# Side-chain choices in a minibinder for an RNA polymerase sigma-E factor

The surface covered by the binder in this study was largely helical, with a band of leucine, valine, methionine and tyrosine side chains bordered by charged residues. It belonged to an RNA polymerase sigma-E factor from Streptosporangiales, of which the sequence used may represent one domain. The binder was a miniprotein of 94 residues. Every structure and binding effect described here was computed, not measured.

Target sequence: MAAVLSLYQRQHAGLVRMAVLLVGDEATAEDVVHDVFVRMQDKAPRLEDEGKLLAYVRAAVLNGCRMALRRRKVMWLHAEPHQPPVWSAESAVILSEERREVMRALQKLPRRQCEALVLRYYMDLSDEEISQAMGIRPGTVRSTMVRALTALSRELGERA

Starting binder sequence: GLEELERRLEAVVRRVIEDPDVDVRAAAREVRRLVRGFRREERRGPSDVLDETIRFLIGAYMLLMYYIDFGGSLSDLQREVEREYRRYLRRIRR

Structure prediction before any mutation:
């Protein structure tokens, strides 16, 4: 229990930033991270190693983001045509011009490509850690990363 | 040309990795300019080396922008960029 609280205090902001980049909405991101930590208090692994606990939490947050996006998609399938779930203009307004450029480019990528980039470059995960977090084989991580970087380069280079 | 772009790439990467007073925003802007330059060269003559170079620069740009936007340890940024650069160098040696 103390380890989970300590992790929350030290890592909460970073995990929320990761989730915002994935779901495009601060409120949803906060809810995902909060729910993960609530469940951790009830079902926490017997891990005293903060590194292993952090890896577990990262995977749980990624899964929570995916589920939040699925719920959002299901809701839209049962409703009238609507604006797609994207990074809102309000979320981008408080960011630097350079940050808005990267976030806009990430929005245009397929979901798994965006996830791979965020996990690699913003969470500094290894290919093995990305494989575990995303539930895909290591070879698939490498090919996804190549495609993601190529796609991002196109999005960022088009405004020359 | 291509030789000049390669010199500038090496220079900016060295500044990021080694200079404790590096201007990270200026480095990020130079990396963006290099991406555009290498893409122009790729259009003239595609190659696996140019593709790898552009991908490295995009990854480095993401690391630099994350540091600019969210802060953190400069030494962590430096280690991450160095790790990506060494991986890139291994890929283009072939």
């Amino acid at each position: 229990m103390a380890a989970v609280l300590s992790l929350y205090q030290r890592q909460h902001a970073g995990l929320v930033r990761m989730a915002v980049l994935l779901v495009g909405d601060e409120a949803t991101a906060e809810d995902v991270v909060h729910d993960v930590f609530v469940r951790m208090q009830d079902k926490a692994p017997r891990l005293e190693d903060e590194g292993k606990l952090l890896a577990y939490v990262r995977a749980a947050v990624l899964n929570g983001c995916r589920m939040a996006l699925r719920r959002r998609k299901v809701m839209w399938l049962h409703a009238e045509p609507h604006q797609p779930p994207v990074w809102s203009a309000e979320s981008a307004v408080i960011l630097s011009e350079e940050r808005r450029e990267v976030m806009r480019a990430l929005q245009k990528l397929p979901r798994r490509q965006c996830e791979a980039l965020v996990l690699r470059y913003y969470m500094d995960l290894s290919d093995e850690e990305i494989s575990q977090a995303m539930g895909i084989r290591p070879g698939t991580v490498r090919s996804t990363m190549v495609r993601a970087l190529t796609a991002l380069s196109r999005e960022l280079g088009e405004r020359a | 040309g291509l030789e000049e772009l390669e010199r500038r790439l090496e220079a900016v990467v060295r500044r990021v990795i080694e200079d404790p007073d590096v201007d990270v925003r200026a480095a990020a802007r130079e990396v963006r300019r290099l991406v555009r330059g290498f893409r122009r060269e790729e259009r003239r003559g595609p190659s696996d080396v140019l593709d790898e170079t552009i991908r490295f620069l995009i990854g480095a740009y993401m690391l630099l922008m994350y540091y600019i936007d969210f802060g953190g340890s400069l030494s962590d940024l430096q280690r991450e960029v160095e790790r990506e650069y060494r991986r890139y160098l291994r890929r283009i040696r072939r």

In the starting model, binder helix 3 lay across target residues Val102, Tyr121, Tyr122, Leu149 and Leu152. Helix 2 presented arginines to the target's Glu98 and Glu101 and to the stretch around its Leu156, while helix 4 faced target Arg120, Tyr121 and Asp124. Each round introduced one mutation into the binder and compared the result with its parent, the best design so far.

## Helix 3 and the central surface

In round 1, Ile54→Gln was predicted to bind about as well as the starting design. The isoleucine, on binder helix 3, had only grazed target Ser153, whereas the glutamine formed a hydrogen bond with it. Polar groups give up bonds to water when they pair, which may explain why the new bond brought no clear benefit. Ile54 was retained.

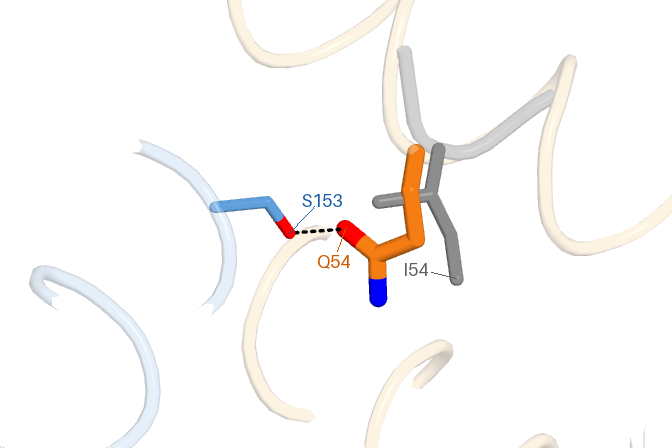
Binder mutation Ile54→Gln beside target Ser153, with the old side chain in gray, the new one in orange and the target residue in blue. Throughout, dashed lines are the polar contacts of just the one model drawn; the text follows the consensus of the predictions, so the two can differ.

Round 2 tested Asp69→Met, and the prediction was a gain in affinity. The aspartate on helix 3 had made a hydrogen bond to target Ser96 and a salt bridge to target Arg99. Methionine gave up both but still rested against Arg99, and a backbone hydrogen bond appeared between binder Met62 and target Tyr122. A flexible nonpolar chain plausibly suited the hydrocarbon stem of the arginine while avoiding the cost of partly burying a charge. Met69 was carried forward.

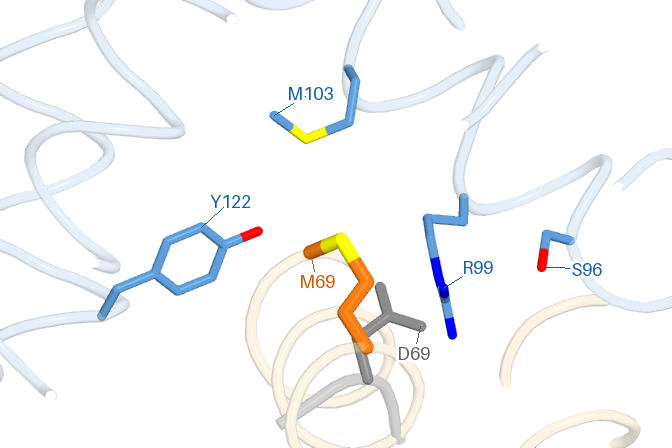
Binder mutation Asp69→Met with target Ser96, Arg99, Met103 and Tyr122.

After Met65→Val in round 3, the computed affinity was lower. Both side chains reached from helix 3 to target Glu98 and Val102, and binder Tyr61 even gained a hydrogen bond to target Glu101, so the contacts did not explain the decline. Valine, being shorter and branched at its β-carbon, may have filled the space or supported the helix less well. Met65 stayed.

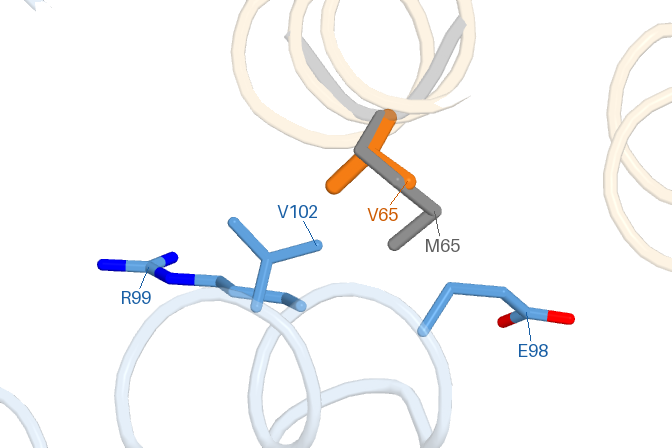
Binder mutation Met65→Val with target Glu98, Arg99 and Val102.

## The flanking helices

For the Arg83→Lys variant of round 4, the predicted affinity held steady. Either residue on helix 4 formed a salt bridge with Asp124, in a loop of the target, suggesting that the two kinds of positive group served equally well. The arginine was kept.

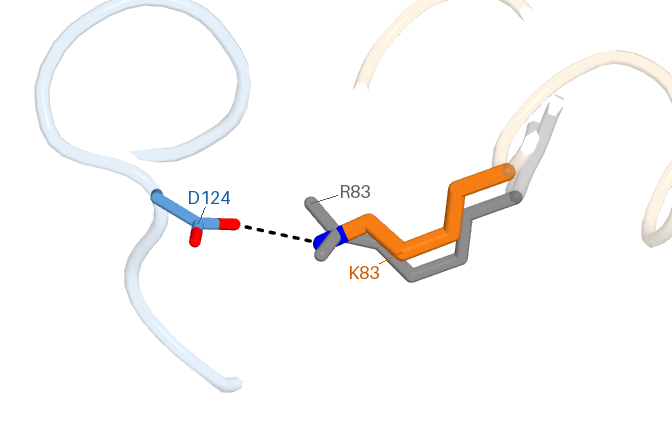
Binder mutation Arg83→Lys opposite target Asp124.

Arg32→Pro, in round 5, was a predicted loss for binding. The arginine on helix 2 had lain against target Glu101 in a salt bridge, whereas proline made no lasting contact with the target. Binder Arg39 also lost touch with target Ser153, as did binder Glu84 with target Tyr121. Proline lacks the backbone amide hydrogen on which a helix relies, so a distortion of helix 2 may have spread across the interface. The mutation was discarded.

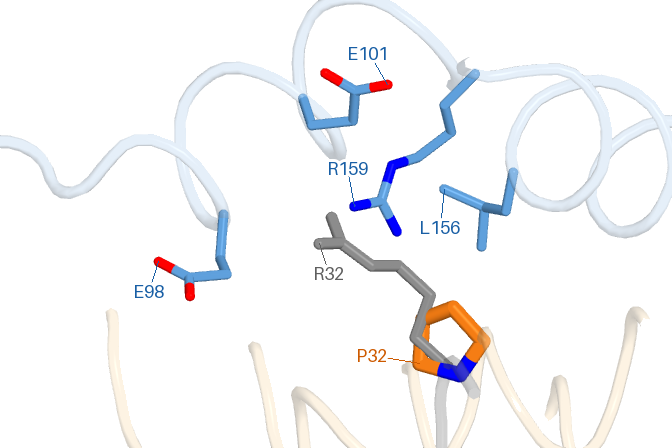
Binder mutation Arg32→Pro with target Glu98, Glu101, Leu156 and Arg159.

## The two ends of the helix 3 footprint

Bearing Arg55→Leu in round 6, the binder was expected to hold the target less strongly. Leucine touched the same target residues as arginine, Val146 and Leu149, leaving the result without an evident cause in the contacts. Nonpolar neighbors alone were thus a poor guide to the preferred side chain, and Arg55 remained.

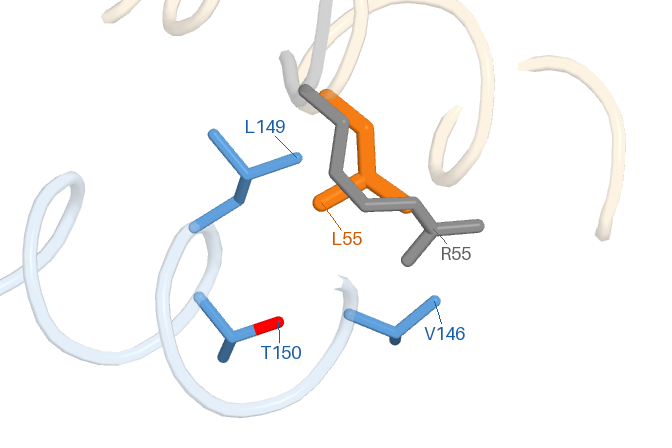
Binder mutation Arg55→Leu with target Val146, Leu149 and Thr150.

Relative to the best design so far, Met69→Tyr in round 7 was predicted to bind far worse. Tyrosine preserved the contact with target Arg99 and added one with target Leu95, so lost contacts were not the explanation. Its rigid, hydroxyl-tipped ring may have been hard to accommodate where methionine could bend to fit. Met69 was kept.

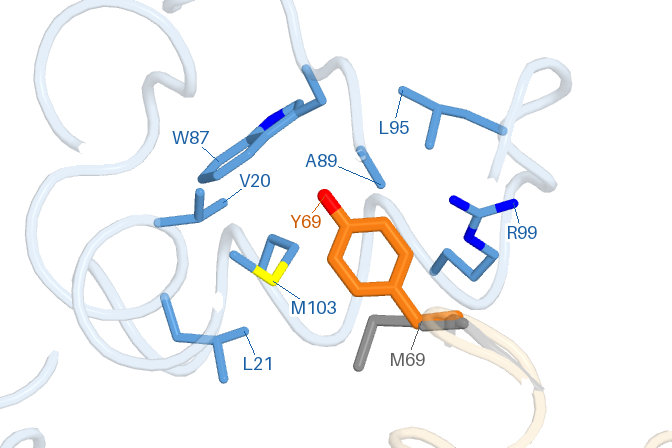
Binder mutation Met69→Tyr among target residues including Leu21, Trp87, Leu95, Arg99 and Met103.

## The acidic borders of the site

Round 8 introduced Glu80→Arg, which the calculation read as a gain in affinity. The glutamate on helix 4 had placed a negative charge close to that of target Asp124. Arginine instead lay against Asp124 and donated a hydrogen bond to the backbone of target Tyr121. Relief of the repulsion and the new bond probably both contributed. Arg80 joined Met69 in the best design so far.

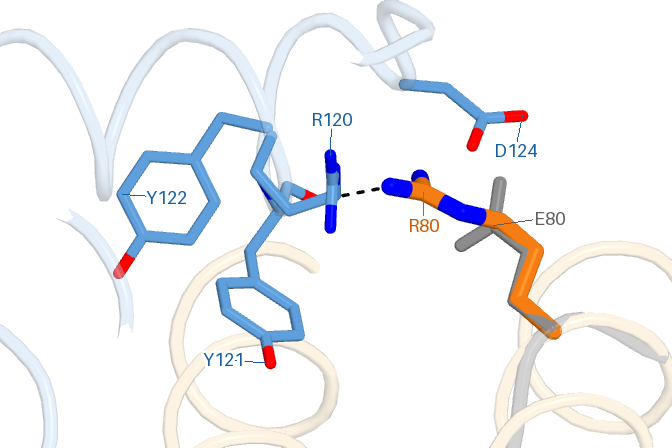
Binder mutation Glu80→Arg with target Arg120, Tyr121, Tyr122 and Asp124.

After Arg32→Trp in round 9, the modelled affinity was much lower. In the parent, Arg32 formed a salt bridge with target Glu101, leaned on target Leu156 and hydrogen-bonded to that leucine's backbone. Tryptophan kept only the nonpolar contact. Further along helix 2, Arg36 parted from target Gly157, and Arg39 from target Ser153 and Arg154, although binder Arg80 gained a hydrogen bond to the backbone of target Tyr122. The bulky ring may have unseated helix 2, and it was not adopted.

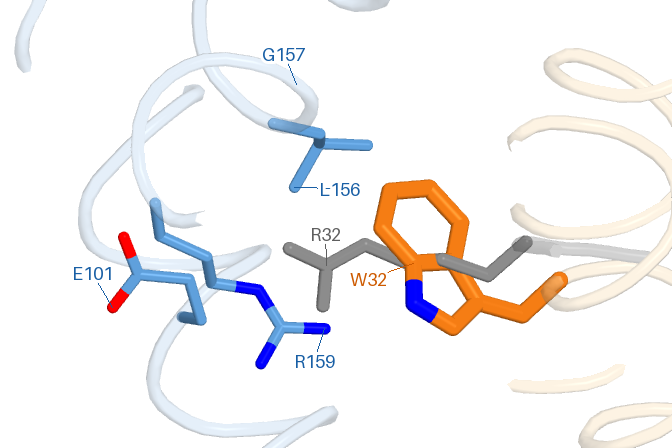
Binder mutation Arg32→Trp with target Glu101, Leu156, Gly157 and Arg159.

For the Arg32→Tyr variant of round 10, the predicted affinity declined steeply. Tyrosine likewise touched target Leu156 without reproducing the arginine's polar interactions, and binder Arg36 again separated from target Gly157. The shared pattern suggested that aromatic rings fitted poorly here, though these variants could not separate the effect of shape from that of the missing charge. Arg32 stayed.

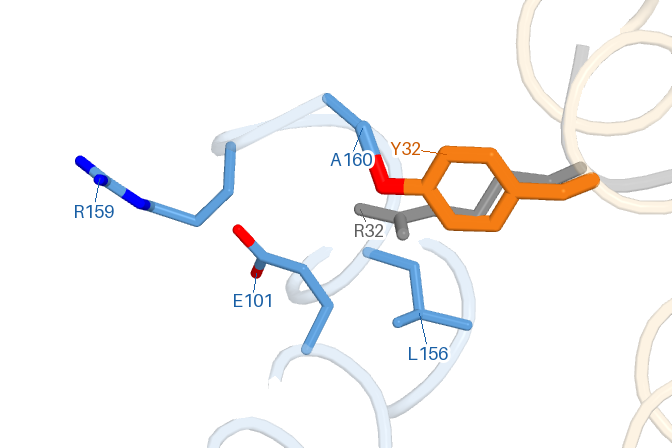
Binder mutation Arg32→Tyr with target Glu101, Leu156, Arg159 and Ala160.

## Around the target's tyrosine pair

Leu63→Ile, in round 11, was computed to be neutral for binding. Both isomers met target Tyr121 from helix 3, so this contact appeared insensitive to where the side chain branched. Leu63 was left in place.

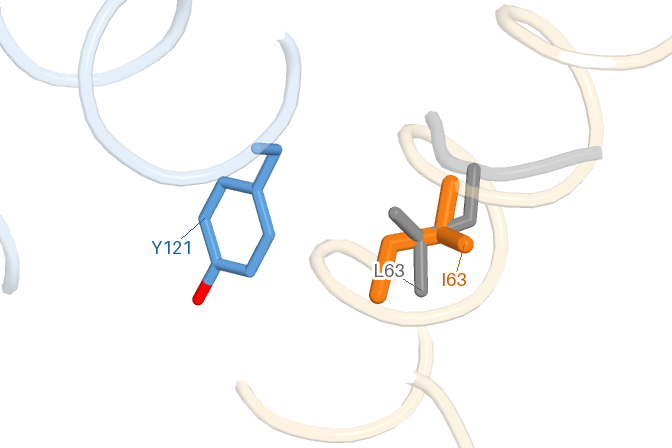
Binder mutation Leu63→Ile beside target Tyr121.

With Tyr66→Phe in round 12, the binder was predicted to grip the target more strongly. The tyrosine on helix 3 had contacted target Leu21 and Tyr122, and phenylalanine reached target Leu106 and Tyr121 as well. Its neighbors adjusted: binder Phe70 gained contact with target Tyr122, binder Met62 lost target Leu117 and Tyr122, and binder Tyr61 lost target Val102. Removing the hydroxyl probably let the ring settle more fully into nonpolar surroundings. Phe66 was carried forward with Met69 and Arg80.

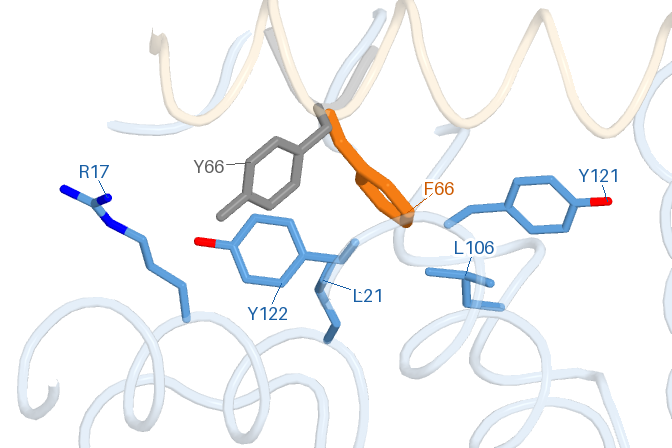
Binder mutation Tyr66→Phe with target Arg17, Leu21, Leu106, Tyr121 and Tyr122.

Compared with that design, Glu84→Ile in round 13 was expected to bind about the same. The glutamate on helix 4 had rested on target Tyr121, whereas isoleucine found no stable partner, and binder Phe66 lost its contact with target Leu106. Neither contact therefore seemed decisive. Glu84 was retained.

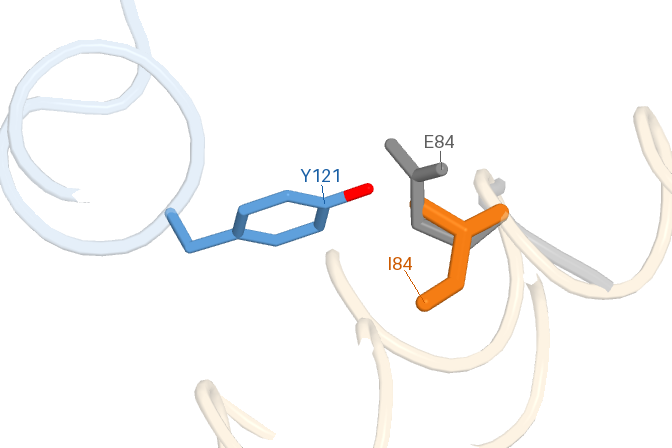
Binder mutation Glu84→Ile near target Tyr121.

## The target's terminal stretch and the Arg99 patch

Round 14 examined Val35→Gln, and the prediction showed no real difference. The valine on helix 2 had only brushed target Ser153 and Gly157. Glutamine hydrogen-bonded to both the side chain and the backbone of Ser153, but binder Arg39 lost contact with that serine, and the salt bridge from binder Arg25 to target Glu98 disappeared. The gains and losses may have cancelled, and Val35 stayed.

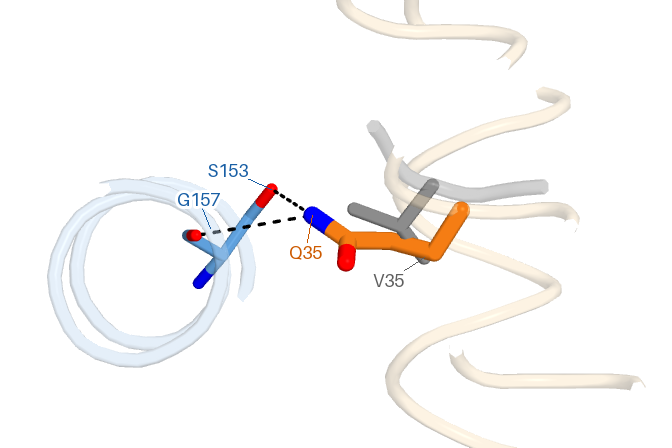
Binder mutation Val35→Gln with target Ser153 and Gly157.

After Met69→Phe in round 15, the computed affinity was essentially unchanged. Methionine by then touched target Arg99, Val102 and Met103. Phenylalanine kept the first two, and binder Arg39 no longer sat close to the like charge of target Arg154. Tolerance of this ring pointed to the hydroxyl as tyrosine's liability in round 7, although positions 66 and 80 of the binder had changed in between. Met69 was retained.

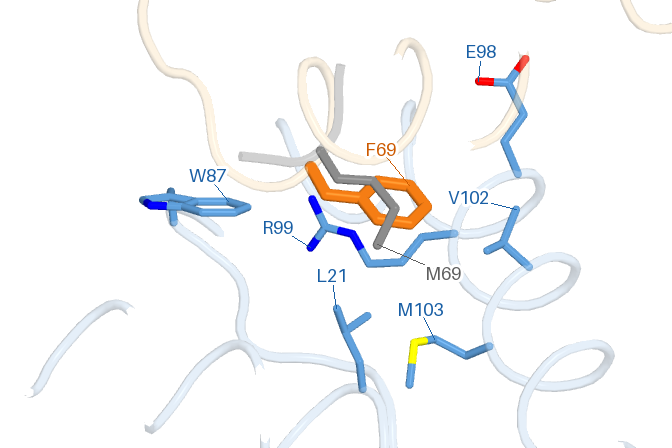
Binder mutation Met69→Phe with target Leu21, Trp87, Glu98, Arg99, Val102 and Met103.

For the Arg32→Leu variant of round 16, the modelled affinity stayed about level. Leucine maintained contact with target Leu156 while giving up the bond to its backbone and the salt bridge to target Glu101. Loss of those polar interactions was therefore unlikely, by itself, to explain the proline, tryptophan and tyrosine results. A preference for a helix-compatible, nonaromatic side chain fitted all the variants better. Arg32 was kept.

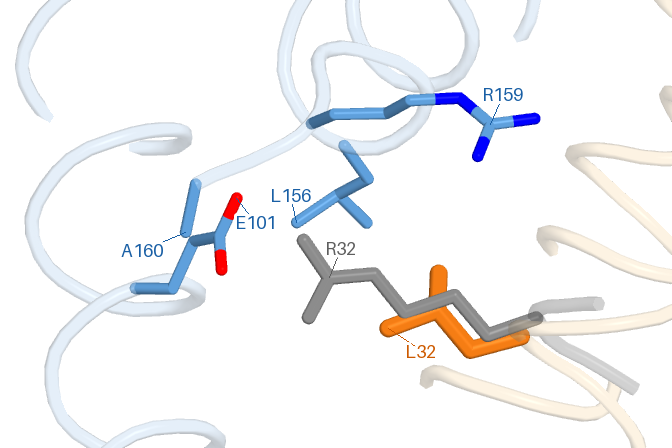
Binder mutation Arg32→Leu with target Glu101, Leu156, Arg159 and Ala160.

Arg36→Val, in round 17, was neutral for predicted binding. Valine preserved the contact between helix 2 and target Gly157 and added one with Ala160, at the end of the target chain. This peripheral position appeared to depend little on charge or length, and the mutation was not carried forward.

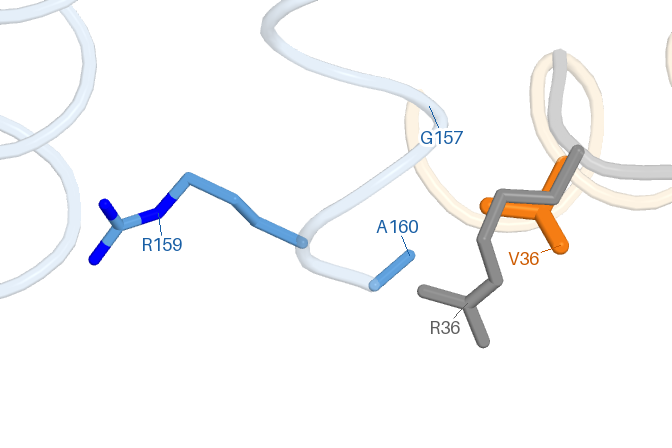
Binder mutation Arg36→Val with target Gly157, Arg159 and Ala160.

## The interface as a whole

The best design overall was that of round 12, carrying Tyr66→Phe/Asp69→Met/Glu80→Arg. It was predicted to bind far better than the starting design, and its interface was modelled with confidence.

Final binder sequence: GLEELERRLEAVVRRVIEDPDVDVRAAAREVRRLVRGFRREERRGPSDVLDETIRFLIGAYMLLMFYIMFGGSLSDLQRRVEREYRRYLRRIRR

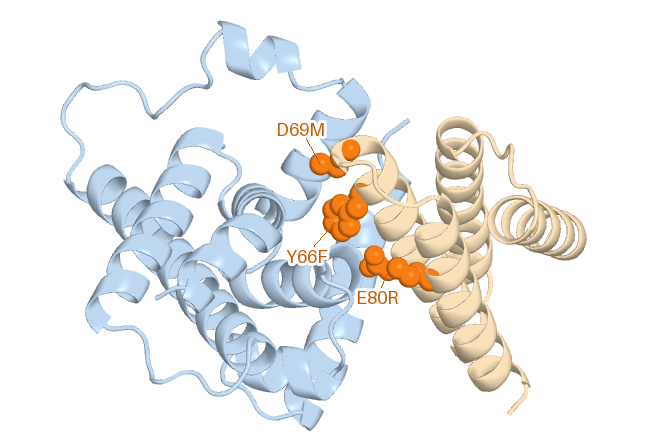
The whole final complex, with the target in pale blue, the binder in pale orange and the side chains of Tyr66→Phe/Asp69→Met/Glu80→Arg as orange spheres.

The predictions favored a largely nonpolar face on binder helix 3. Phenylalanine was preferred to tyrosine at position 66, against the target's tyrosine pair. Methionine or phenylalanine suited position 69, beside target Arg99, where aspartate and tyrosine each fared worse than methionine. The long side chains of Met65 and Arg55 were preferred to valine and leucine, respectively, while position 63 accepted leucine or isoleucine. Binder Ile58, Tyr61, Met62 and Phe70 also contributed to this face but were not varied.

On the flanks, the predictions favored positive charge facing target Asp124, with arginine rather than glutamate at binder position 80 and either arginine or lysine at 83. Binder position 32, against target Leu156, was best served by arginine or leucine, with proline and especially tryptophan and tyrosine to be avoided. Extra hydrogen bonds to target Ser153 offered no predicted advantage.